Interviewer: An arginine stands out at this site, in a loop just before a helix. The target is L-seryl-tRNA(Sec) selenium transferase from Enterobacteriaceae, possibly just one domain, and the binder is an antibody Fv.

Target sequence: MLTRSAEVIQIQAQRLQALLAAHYGAEFAVQVMPCLSQIGSGSLPVDRLPSAALTFTPHDGRGSHLESLAARWRELPVPVIGRIYDGRLWLDLRCLEDEQRFLEMLLK

Starting VH and VL: VH: QVQLQQSGAELMNPGASVKISCKSTGYASTKYWMEWVKQRPGHGLEWMGEIYPADGQINHNEKFKGKAIFTADASSNTAYMELSSLTSEDSAVYYCARIVTINGITVMYWGQGTLVTVSA VL: DVLMTQTPLSLPVSLGDQASISCRSSQTVSYNGLKPTVEWYLQKPGQSPKLLIYKTSNRASGVPDRVSGSGSGTDFTLKISRVEAEDLGVYYCFQNFSTEGTFGGGTKLEIK

Co-folded model of the target and the binder:
């Protein structure tokens, strides 16, 4: 998981993007974008590793609607935690372990 | 094409409650927010809040918490706003509205407005 | 709460003039560092409002090129390059980058 290359993560992201865009595409542009994973185990300085993310950008440009999506995901039975910055909700896939459960949560 | 049809004008007594409907036709989706906007005669627009019909999530203007209750019936594509404990301050035109993006084109639809008049 | 302050309150123009309307927000950022963006609306007498601009500078469907929006930070501007009769009415700015949306107070565009 932590040892995957950004290219491997990007290929996974491209596969998932099609399904998520079919589900979320009315409200959000769903894209695969490069990102940096912050890796740390407590009080030590951390490195950032090249990674890939799914990003969600509201077509209407309303920040409250983006924050509402993040909130809906936090309240799922298995919560999905993304980060909001630069007008997007970012979901870094580096630590995604159970792809099937992930899709079950987000495609309901 | 897409329309938002609001219920008709209401003449109400002080202290009563009123429920305004907003029905979507022409394009049905539970995954677009429905906005509610107030406009008193001679005044500007006031954002009251919004509801997400798919799961009932609500964002409120704090001023209208306790005054306005938003609900939605996804099966009939209808959103509702209920106003309680009516006073003369509630006499206004109330609009529903929705931003929709179809094939990359963003459009905003507005209801025709519902006049609520609270008699003295 | 984000306060949106519009200036001027009334803008008298001649047809063919350029018009410029200002909107200022009380905040430069919102939740989680989201940048402010604004929408612009026109309401003609007896009509529902109409969306002109969203995301600060994007024209909504059917809005002519002579209407443009710009701005960043706390300062936003709507411009009409050549005012026509159908541009007359009350203009509102609106923000929704916080949990509560807020309209500006309005600017009446009218003939001198």
């Amino acid at each position: 998981m932590l040892t995957r290359s950004a290219e491997v993560i990007q290929i996974q992201a491209q596969r998932l993007q099609a399904l998520l865009a079919a589900h979320y595409g009315a409200e959000f542009a769903v894209q695969v974008m490069p990102c940096l994973s912050q890796i740390g185990s407590g009080s030590l300085p951390v490195d950032r590793l090249p990674s890939a993310a799914l990003t969600f950008t509201p077509h209407d440009g309303r920040g409250s609607h983006l924050e509402s999506l993040a909130a809906r995901w936090r309240e799922l039975p298995v919560p999905v935690i993304g980060r909001i910055y630069d007008g997007r909700l970012w979901l870094d896939l580096r630590c995604l372990e159970d792809e099937q459960r992930f899709l079950e949560m987000l495609l309901k | 094409q897409v329309q938002l049809q609001q219920s008709g004008a209401e003449l109400m007594n002080p202290g009563a409650s009123v429920k305004i409907s907003c029905k979507s036709t022409g394009y049905a989706s539970t995954k677009y927010w429905m906005e509610w906007v107030k406009q008193r005669p001679g005044h500007g627009l006031e954002w009251m809040g919004e509801i997400y019909p798919a799961d009932g999530q609500i964002n409120h203007n704090e001023k209208f918490k306790g005054k306005a209750i938003f609900t939605a019936d996804a099966s009939s594509n209808t959103a509702y706003m209920e106003l309680s404990s009516l006073t003369s301050e509630d006499s206004a035109v109330y609009y529903c509205a929705r931003i929709v993006t179809i094939n990359g084109i963003t459009v905003m639809y507005w209801g025709q407005g519902t006049l609520v008049t609270v008699s003295a | 709460d984000v306060l949106m302050t519009q200036t001027p309150l009334s803008l008298p123009v001649s047809l063919g003039d350029q018009a410029s309307i200002s909107c200022r927000s009380s905040q430069t950022v919102s939740y989680n560092g989201l940048k402010p963006t604004v929408e612009w609306y026109l309401q003609k007498p007896g009509q529902s409002p109409k969306l002109l601009i969203y995301k600060t500078s994007n024209r909504a469907s059917g809005v002519p090129d002579r209407v443009s929006g710009s701005g960043s930070g706390t300062d936003f501007t709507l411009k009409i390059s050549r005012v026509e009769a159908e541009d007359l009415g009350v203009y509102y700015c609106f923000q929704n980058f916080s949990t509560e949306g807020t309209f500006g107070g309005g600017t009446k565009l009218e003939i001198k």

How do they meet?

Designer: That arginine, Arg62, forms salt bridges with VH Glu35, VH Glu50 and VL Glu39. Residues labelled VH or VL are the binder's, numbered sequentially along each chain, and the others are the target's. Every structure and binding effect here is computed, not measured. Each candidate is compared with the baseline, the best design so far.

Interviewer: The first candidate has the replacements VH Thr101Val, VL Asn96Ala and VL Ser98Asp. The threonine rests on His59, the asparagine touches Arg62 and hydrogen-bonds to Gly63 and Ser64, and the serine grazes Ser64.

Designer: Computed binding is essentially unchanged, so the baseline stays. Valine still meets His59, aspartate only skims the target, and alanine keeps the backbone hydrogen bonds, which need no particular side chain.

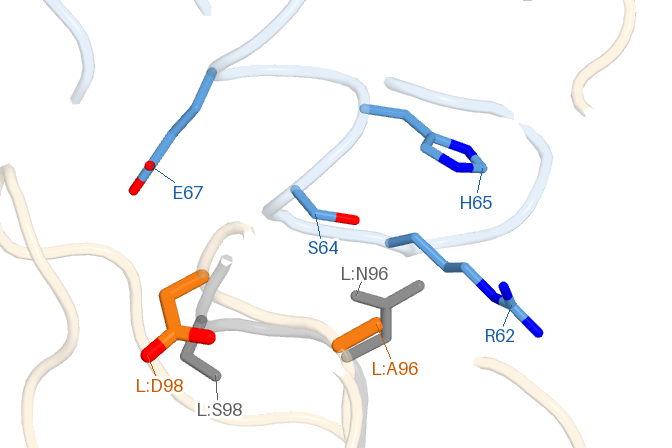
VL Asn96Ala and VL Ser98Asp near Arg62, Ser64, His65 and Glu67, with old side chains gray, new ones orange and target residues blue. These views use one predicted model apiece and draw its polar contacts as dashes; only those that persist from model to model count as bonds in the text.

Interviewer: What about VH Tyr52Val with VH Asp55Tyr? In CDR-H2, the tyrosine hydrogen-bonds to Glu27 and lies against Arg72, while the aspartate forms a salt bridge with Arg72.

Designer: The modelled interaction gets stronger, and both replacements enter the baseline. Valine makes no lasting contact, but VH Tyr55 lies against Arg72, and VH Gln57 gains a bond to the Ser68 backbone. An aromatic face may suit this arginine's flat, charged end, though neither replacement is tested alone.

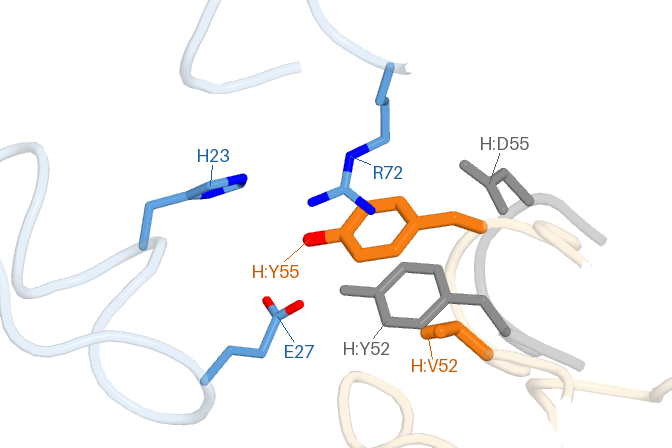
VH Asp55Tyr and VH Tyr52Val with His23, Glu27 and Arg72.

Interviewer: Now take VH Gln57Ser and VH Ile99Lys. The glutamine hydrogen-bonds to Ser68 and Arg72, and the isoleucine sits against Asp60.

Designer: That pair is expected to hurt and is dropped. Serine hardly reaches Arg72. Lysine forms a salt bridge with Asp60 but brings positive charge close to Arg62, so repulsion and the lost glutamine bonds may outweigh the gain.

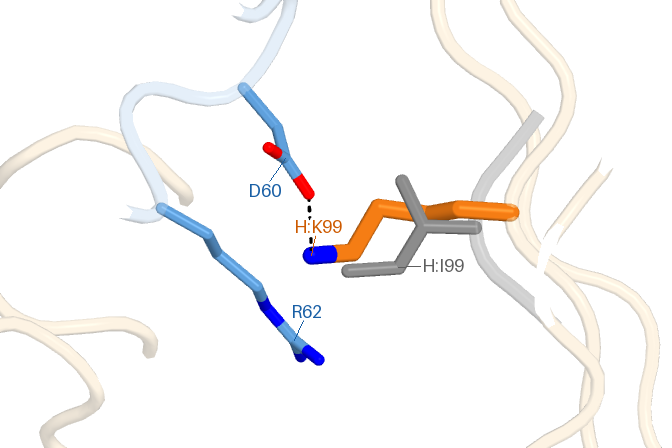
VH Ile99Lys with Asp60 and Arg62.

Interviewer: And VH Trp33Pro with VH Tyr55Asp? The tryptophan covers His65 and Ser68 on the helix, and the tyrosine meets Arg72.

Designer: Computed binding goes down sharply, and neither is kept. Aspartate restores the Arg72 salt bridge, but proline touches only His65, and VH Glu50 loses its bridge to Arg62. Removing the broad tryptophan ring plausibly costs support along the helix.

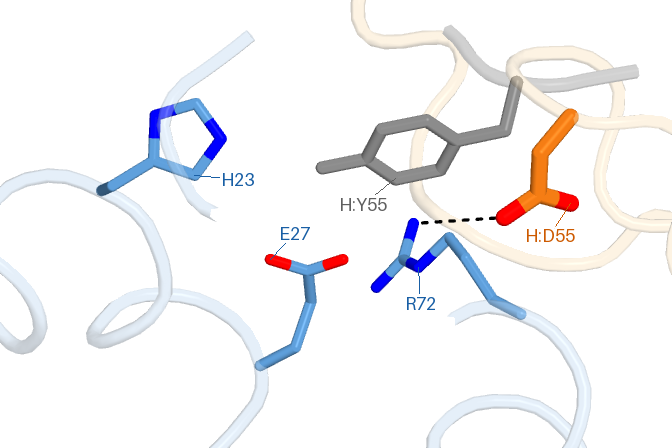
VH Tyr55Asp with His23, Glu27 and Arg72.

Interviewer: Another candidate combines VH Glu50Asp, VL Lys55Gln and VL Asn96Tyr. The glutamate engages Arg62 and His65, the lysine touches His59, Asp60 and Gly61, and the asparagine runs along Arg62 to Ser64.

Designer: This is computed to be favorable, and all three join the baseline. Aspartate keeps the His65 hydrogen bond without bridging to Arg62, and glutamine rests on Gly61. Tyrosine spreads across Arg62, Ser64 and His65 with the backbone bonds intact, while VL Ser98 and VL Thr99 gain backbone bonds to Ser64. A closer CDR-L3 fit may contribute, but the credit belongs to the set.

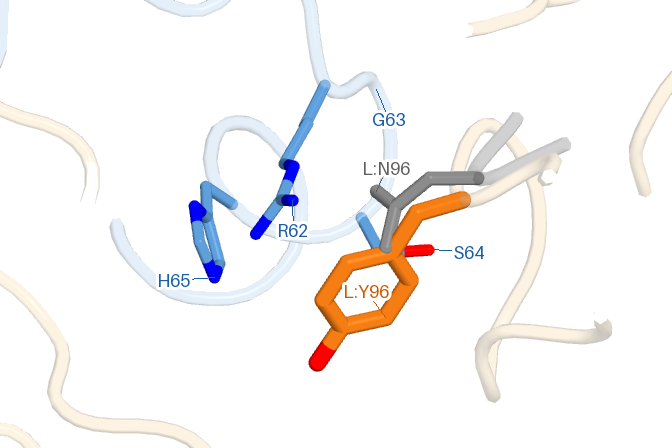
VL Asn96Tyr with Arg62, Gly63, Ser64 and His65.

Interviewer: How about VH Asn59Asp, VL Asn32Asp and VL Phe97Ser? The VH asparagine bonds to Ser68, the VL asparagine bonds to Glu67 and touches Ile84, and the phenylalanine brushes Gly63, Ser64 and Glu67.

Designer: The modelled interaction gets much weaker, so the baseline holds. VH Asp59 switches to Ser64, VL Ser97 has no stable contact, and VL Asp32 moves to Tyr85 and Asp86. Repulsion from Glu67 could explain that shift.

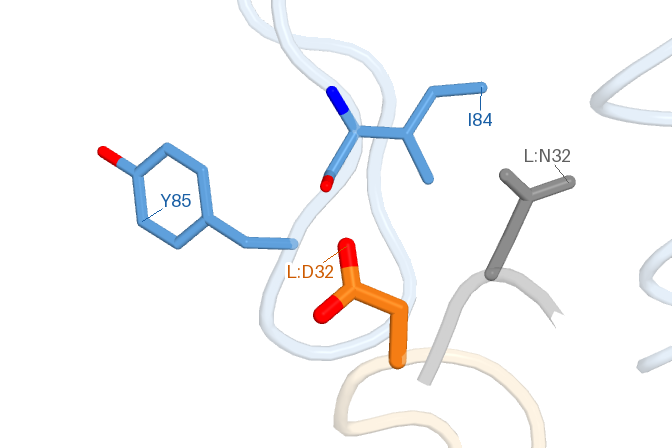
VL Asn32Asp with Ile84 and Tyr85, the old binder overlaid on the new pose.

Interviewer: Consider VL Leu34Ile, VL Gln55Met and VL Ser98Ala. Leucine nestles against Gly63, Glu67 and Ile84, glutamine touches Gly61, and serine bonds to Ser64 through its backbone.

Designer: The effect is computed to be neutral, and none is adopted. Each new residue keeps the same contacts, probably because these depend on shape and backbone more than on polar side chains.

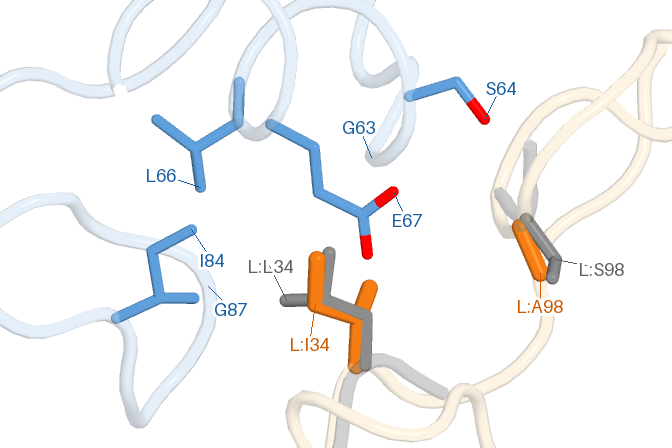
VL Leu34Ile and VL Ser98Ala with Gly63, Ser64, Glu67 and Ile84.

Interviewer: What happens with VH Tyr32Arg and VL Ser98Glu? That tyrosine leans on Ala26, and the serine has its backbone bond to Ser64.

Designer: They are expected to hurt badly and are left behind. Arginine adds a bond to the Ala26 backbone, but glutamate loses the Ser64 bond, and VL Thr37 lets go of Gly61. The loop contacts may loosen, though charge alone is a poor explanation, since aspartate at VL 98 is tolerated in the first candidate.

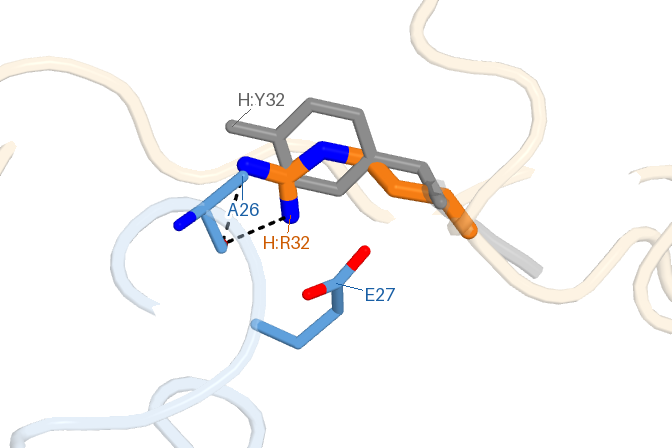
VH Tyr32Arg with Ala26 and Glu27.

Interviewer: Next come VH Glu35Asn, VL Ser30Ala and VL Tyr96Asp. The glutamate pairs with Arg62, the serine grazes Glu67, and the tyrosine spans Arg62 to His65.

Designer: Computed binding stays about level, as does the baseline. Asparagine still hydrogen-bonds to Arg62, and alanine is out of contact. Aspartate gives up His65 but touches Arg62 and bonds to Gly63 and Ser64. Its charge might offset the one removed, so the tyrosine ring seems dispensable in this combination.

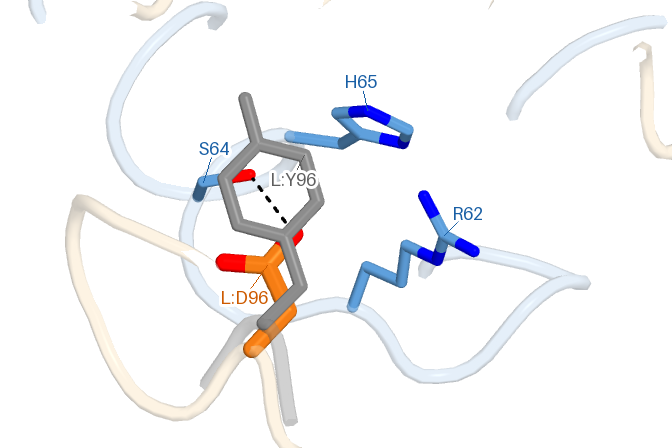
VL Tyr96Asp with Arg62, Ser64 and His65.

Interviewer: And VH Asp50Lys with VH Thr101Ile? The aspartate bonds to His65, and the threonine rests on His59.

Designer: These are computed to be strongly unfavorable and are discarded. The antibody cannot be placed reliably, so its new contacts are unknown. Positive charge near Arg62 is a plausible cause, but only a guess.

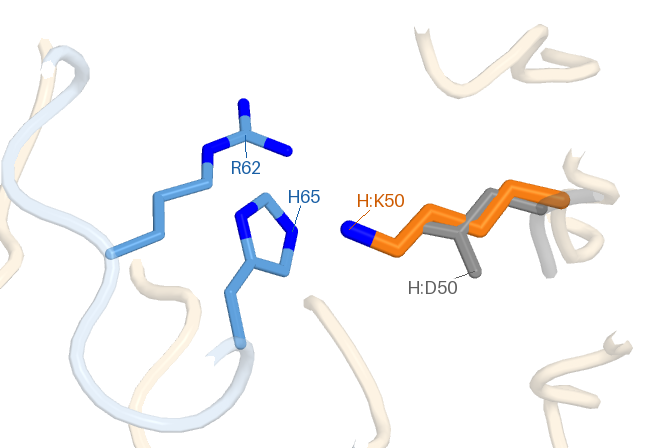
VH Asp50Lys with Arg62 and His65.

Interviewer: In CDR-L3, take VL Phe94Tyr, VL Tyr96Phe and VL Ser98Leu. The phenylalanine brushes Arg62, the tyrosine covers Arg62 to His65, and the serine bonds to Ser64.

Designer: Computed binding drops steeply, and the baseline stands. VL Tyr94 remains marginal, and leucine keeps backbone bonding to Ser64. VL Phe96 loses His65 and its backbone bonds to Gly63 and Ser64. That suggests the loop sits differently, which I can't attribute to the missing hydroxyl alone.

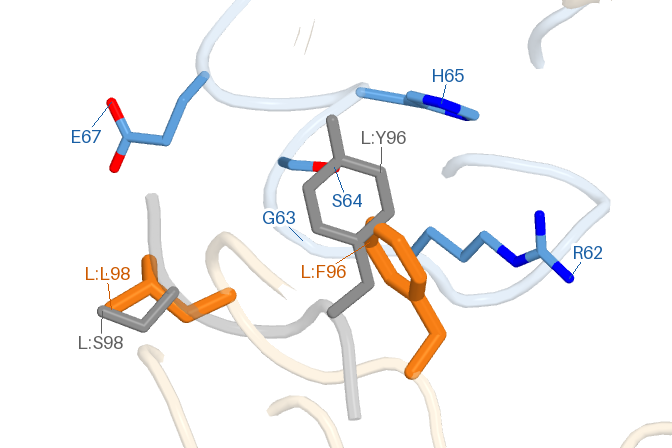
VL Tyr96Phe and VL Ser98Leu with Arg62, Gly63, Ser64, His65 and Glu67.

Interviewer: What about VL Leu34Tyr and VL Ser98Tyr? Leucine lies against Gly63, Glu67 and Ile84, and serine beside Ser64.

Designer: The modelled interaction becomes far weaker, so neither carries forward. VL Tyr98 keeps a Ser64 backbone bond and reaches Glu67, but VL Tyr34 trades the leucine's partners for Gly87. The ring may be too large for a spot that accepts isoleucine.

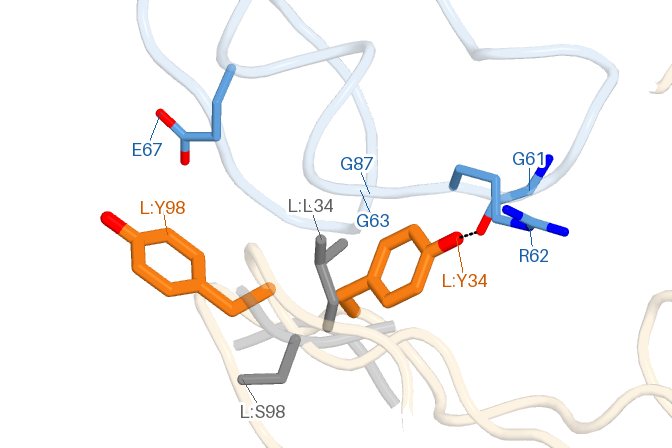
VL Leu34Tyr and VL Ser98Tyr with Arg62, Gly63, Glu67 and Gly87, the old binder overlaid on the new pose.

Interviewer: Then there are VL Ser30Leu, VL Gln55Thr and VL Tyr96His. Serine skims Glu67, glutamine meets Gly61, and tyrosine stretches from Arg62 to His65.

Designer: Together they are expected to hurt, and the baseline remains. Leucine finds no partner, and threonine only brushes Asp60 and Gly61. Histidine keeps Arg62 and a Ser64 hydrogen bond but loses the backbone pairing, which may loosen the hold on this turn.

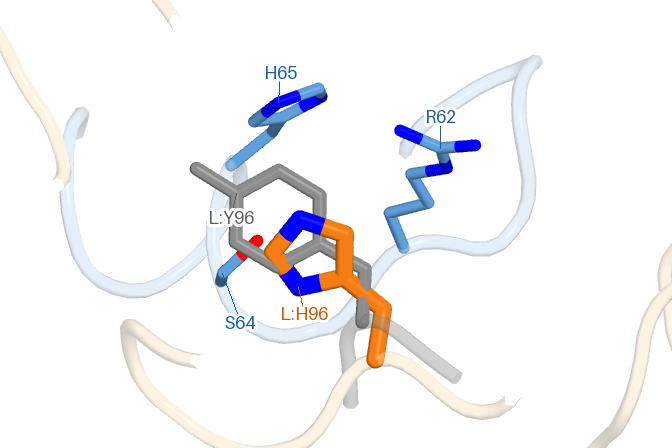
VL Tyr96His with Arg62, Ser64 and His65.

Interviewer: How do VH Thr101Ile, VL Asn32Asp and VL Tyr96Asn fare? The old residues touch His59, Glu67 with Ile84, and the Arg62 to His65 stretch, respectively.

Designer: Computed binding goes down, and they are set aside. Isoleucine retains His59, and asparagine keeps the backbone pairing but misses His65. VL Asp32 again leaves Glu67, consistent with repulsion between the acids.

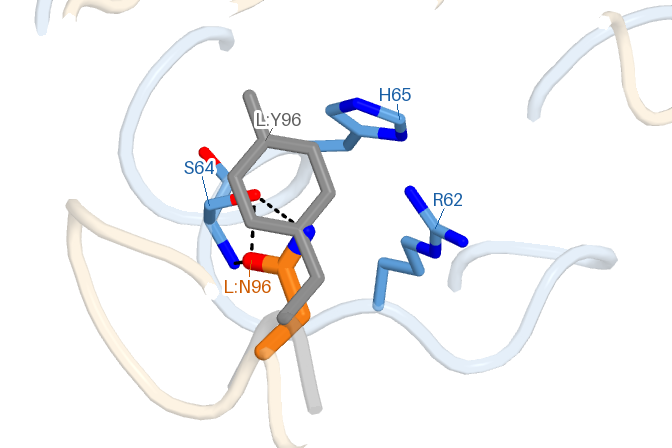
VL Tyr96Asn with Arg62, Ser64 and His65.

Interviewer: Suppose we have VH Gln57Asp and VH Ile99Asp. Glutamine bonds to Ser68 and Arg72, and isoleucine now lies against both Asp60 and Arg62.

Designer: The pair is computed to be very unfavorable and is not retained. VH Asp57 gains an Arg72 salt bridge but loses the Ser68 bond, while VH Asp99 scarcely reaches Asp60. Between an acid and a base, either charge at VH 99 probably meets some repulsion.

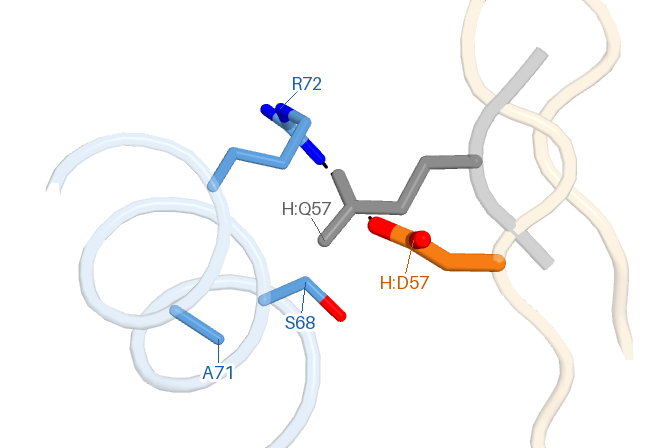
VH Gln57Asp with Ser68, Ala71 and Arg72.

Interviewer: And VH Glu35Tyr with VL Ser30Pro? Glutamate bridges to Arg62, and serine lightly touches Glu67.

Designer: The modelled interaction weakens greatly, leaving the baseline in place. Tyrosine presses against Arg62 and His65 without the salt bridge, and proline makes no lasting contact. Since asparagine is tolerated at VH 35 in another combination, bulk or lost hydrogen bonding may matter more than charge. Proline could also distort CDR-L1.

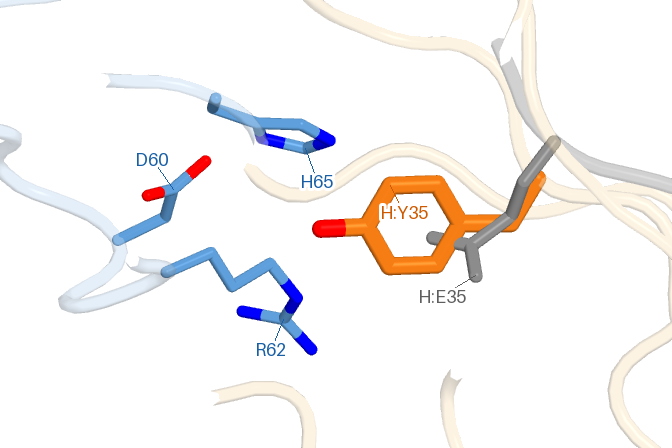
VH Glu35Tyr with Asp60, Arg62 and His65.

Interviewer: What of VH Ile99Gly and VL Tyr96Thr? Both old residues flank Arg62, with isoleucine also on Asp60 and tyrosine extending to His65.

Designer: They are expected to hurt a great deal and are dropped. Glycine loses contact, while threonine keeps the backbone bonds but not His65. Trimming both side chains probably leaves Arg62 poorly enclosed.

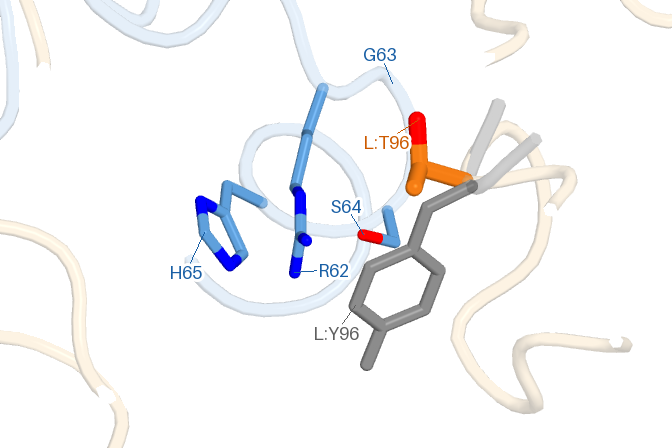
VL Tyr96Thr with Arg62, Gly63, Ser64 and His65.

Interviewer: Now VL Tyr54Trp and VL Phe97Tyr. The framework tyrosine grazes His59 and Asp60, and the phenylalanine brushes Gly63, Ser64 and Glu67.

Designer: Computed binding hardly moves, and the baseline is kept. Tryptophan settles against Asp60 and Gly61, and tyrosine gains a backbone bond to Ser64. Losses elsewhere, including the bond from VL Asn32 to Glu67, may cancel those gains.

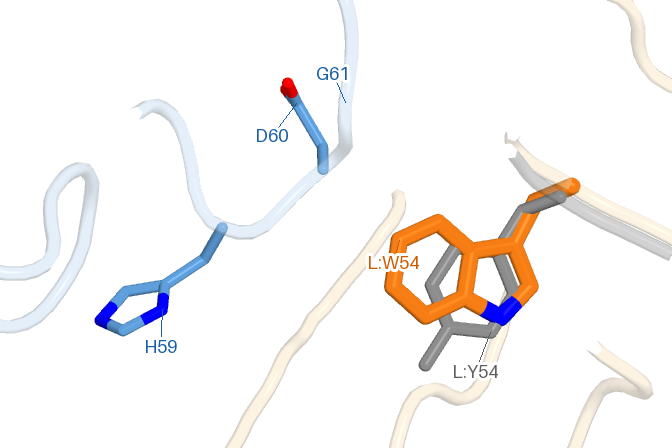
VL Tyr54Trp with His59, Asp60 and Gly61.

Interviewer: Which design comes out best overall?

Designer: The one carrying VH Glu50Asp, VH Tyr52Val, VH Asp55Tyr, VL Lys55Gln and VL Asn96Tyr. Its predicted binding is stronger than the starting design's, and its interface is modelled with confidence.

Final sequences: VH: QVQLQQSGAELMNPGASVKISCKSTGYASTKYWMEWVKQRPGHGLEWMGDIVPAYGQINHNEKFKGKAIFTADASSNTAYMELSSLTSEDSAVYYCARIVTINGITVMYWGQGTLVTVSA VL: DVLMTQTPLSLPVSLGDQASISCRSSQTVSYNGLKPTVEWYLQKPGQSPKLLIYQTSNRASGVPDRVSGSGSGTDFTLKISRVEAEDLGVYYCFQYFSTEGTFGGGTKLEIK

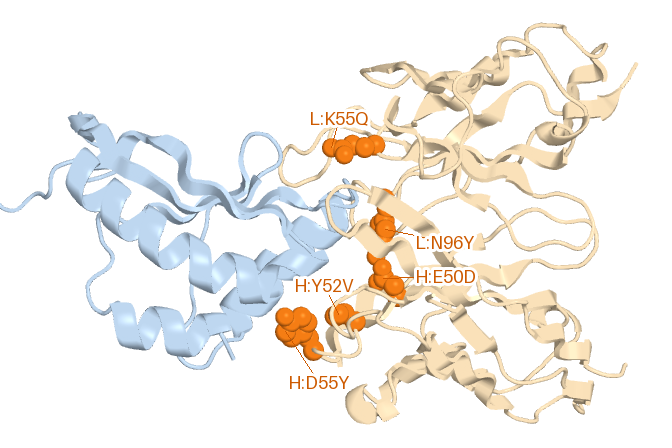
The whole final complex, with the target pale blue, the binder pale orange and side chains that differ from the start as orange spheres.

Interviewer: So what does this target want from a binder?

Designer: The predictions favor surrounding Arg62 with acidic or polar partners at VH 35, VL 39 and VL 41, and a hydrophobic side chain at VH 99. They favor backbone hydrogen bonds from CDR-L3 to Gly63 and Ser64, with tyrosine at VL 96 as one workable choice and a small residue at VL 98. Along the helix, they favor VH Trp33 and VH Asp50 at His65, VH Gln57 reaching Ser68, and VH Tyr55 against Arg72. Near Glu67 and Ile84, they prefer a neutral amide at VL 32 and leucine or isoleucine at VL 34.

Because the replacements come in groups, the cautions are inferences too. The predictions disfavor positive charge beside Arg62, an acid at VL 32, charge or glycine at VH 99, and bulky rings at VH 35 or VL 34.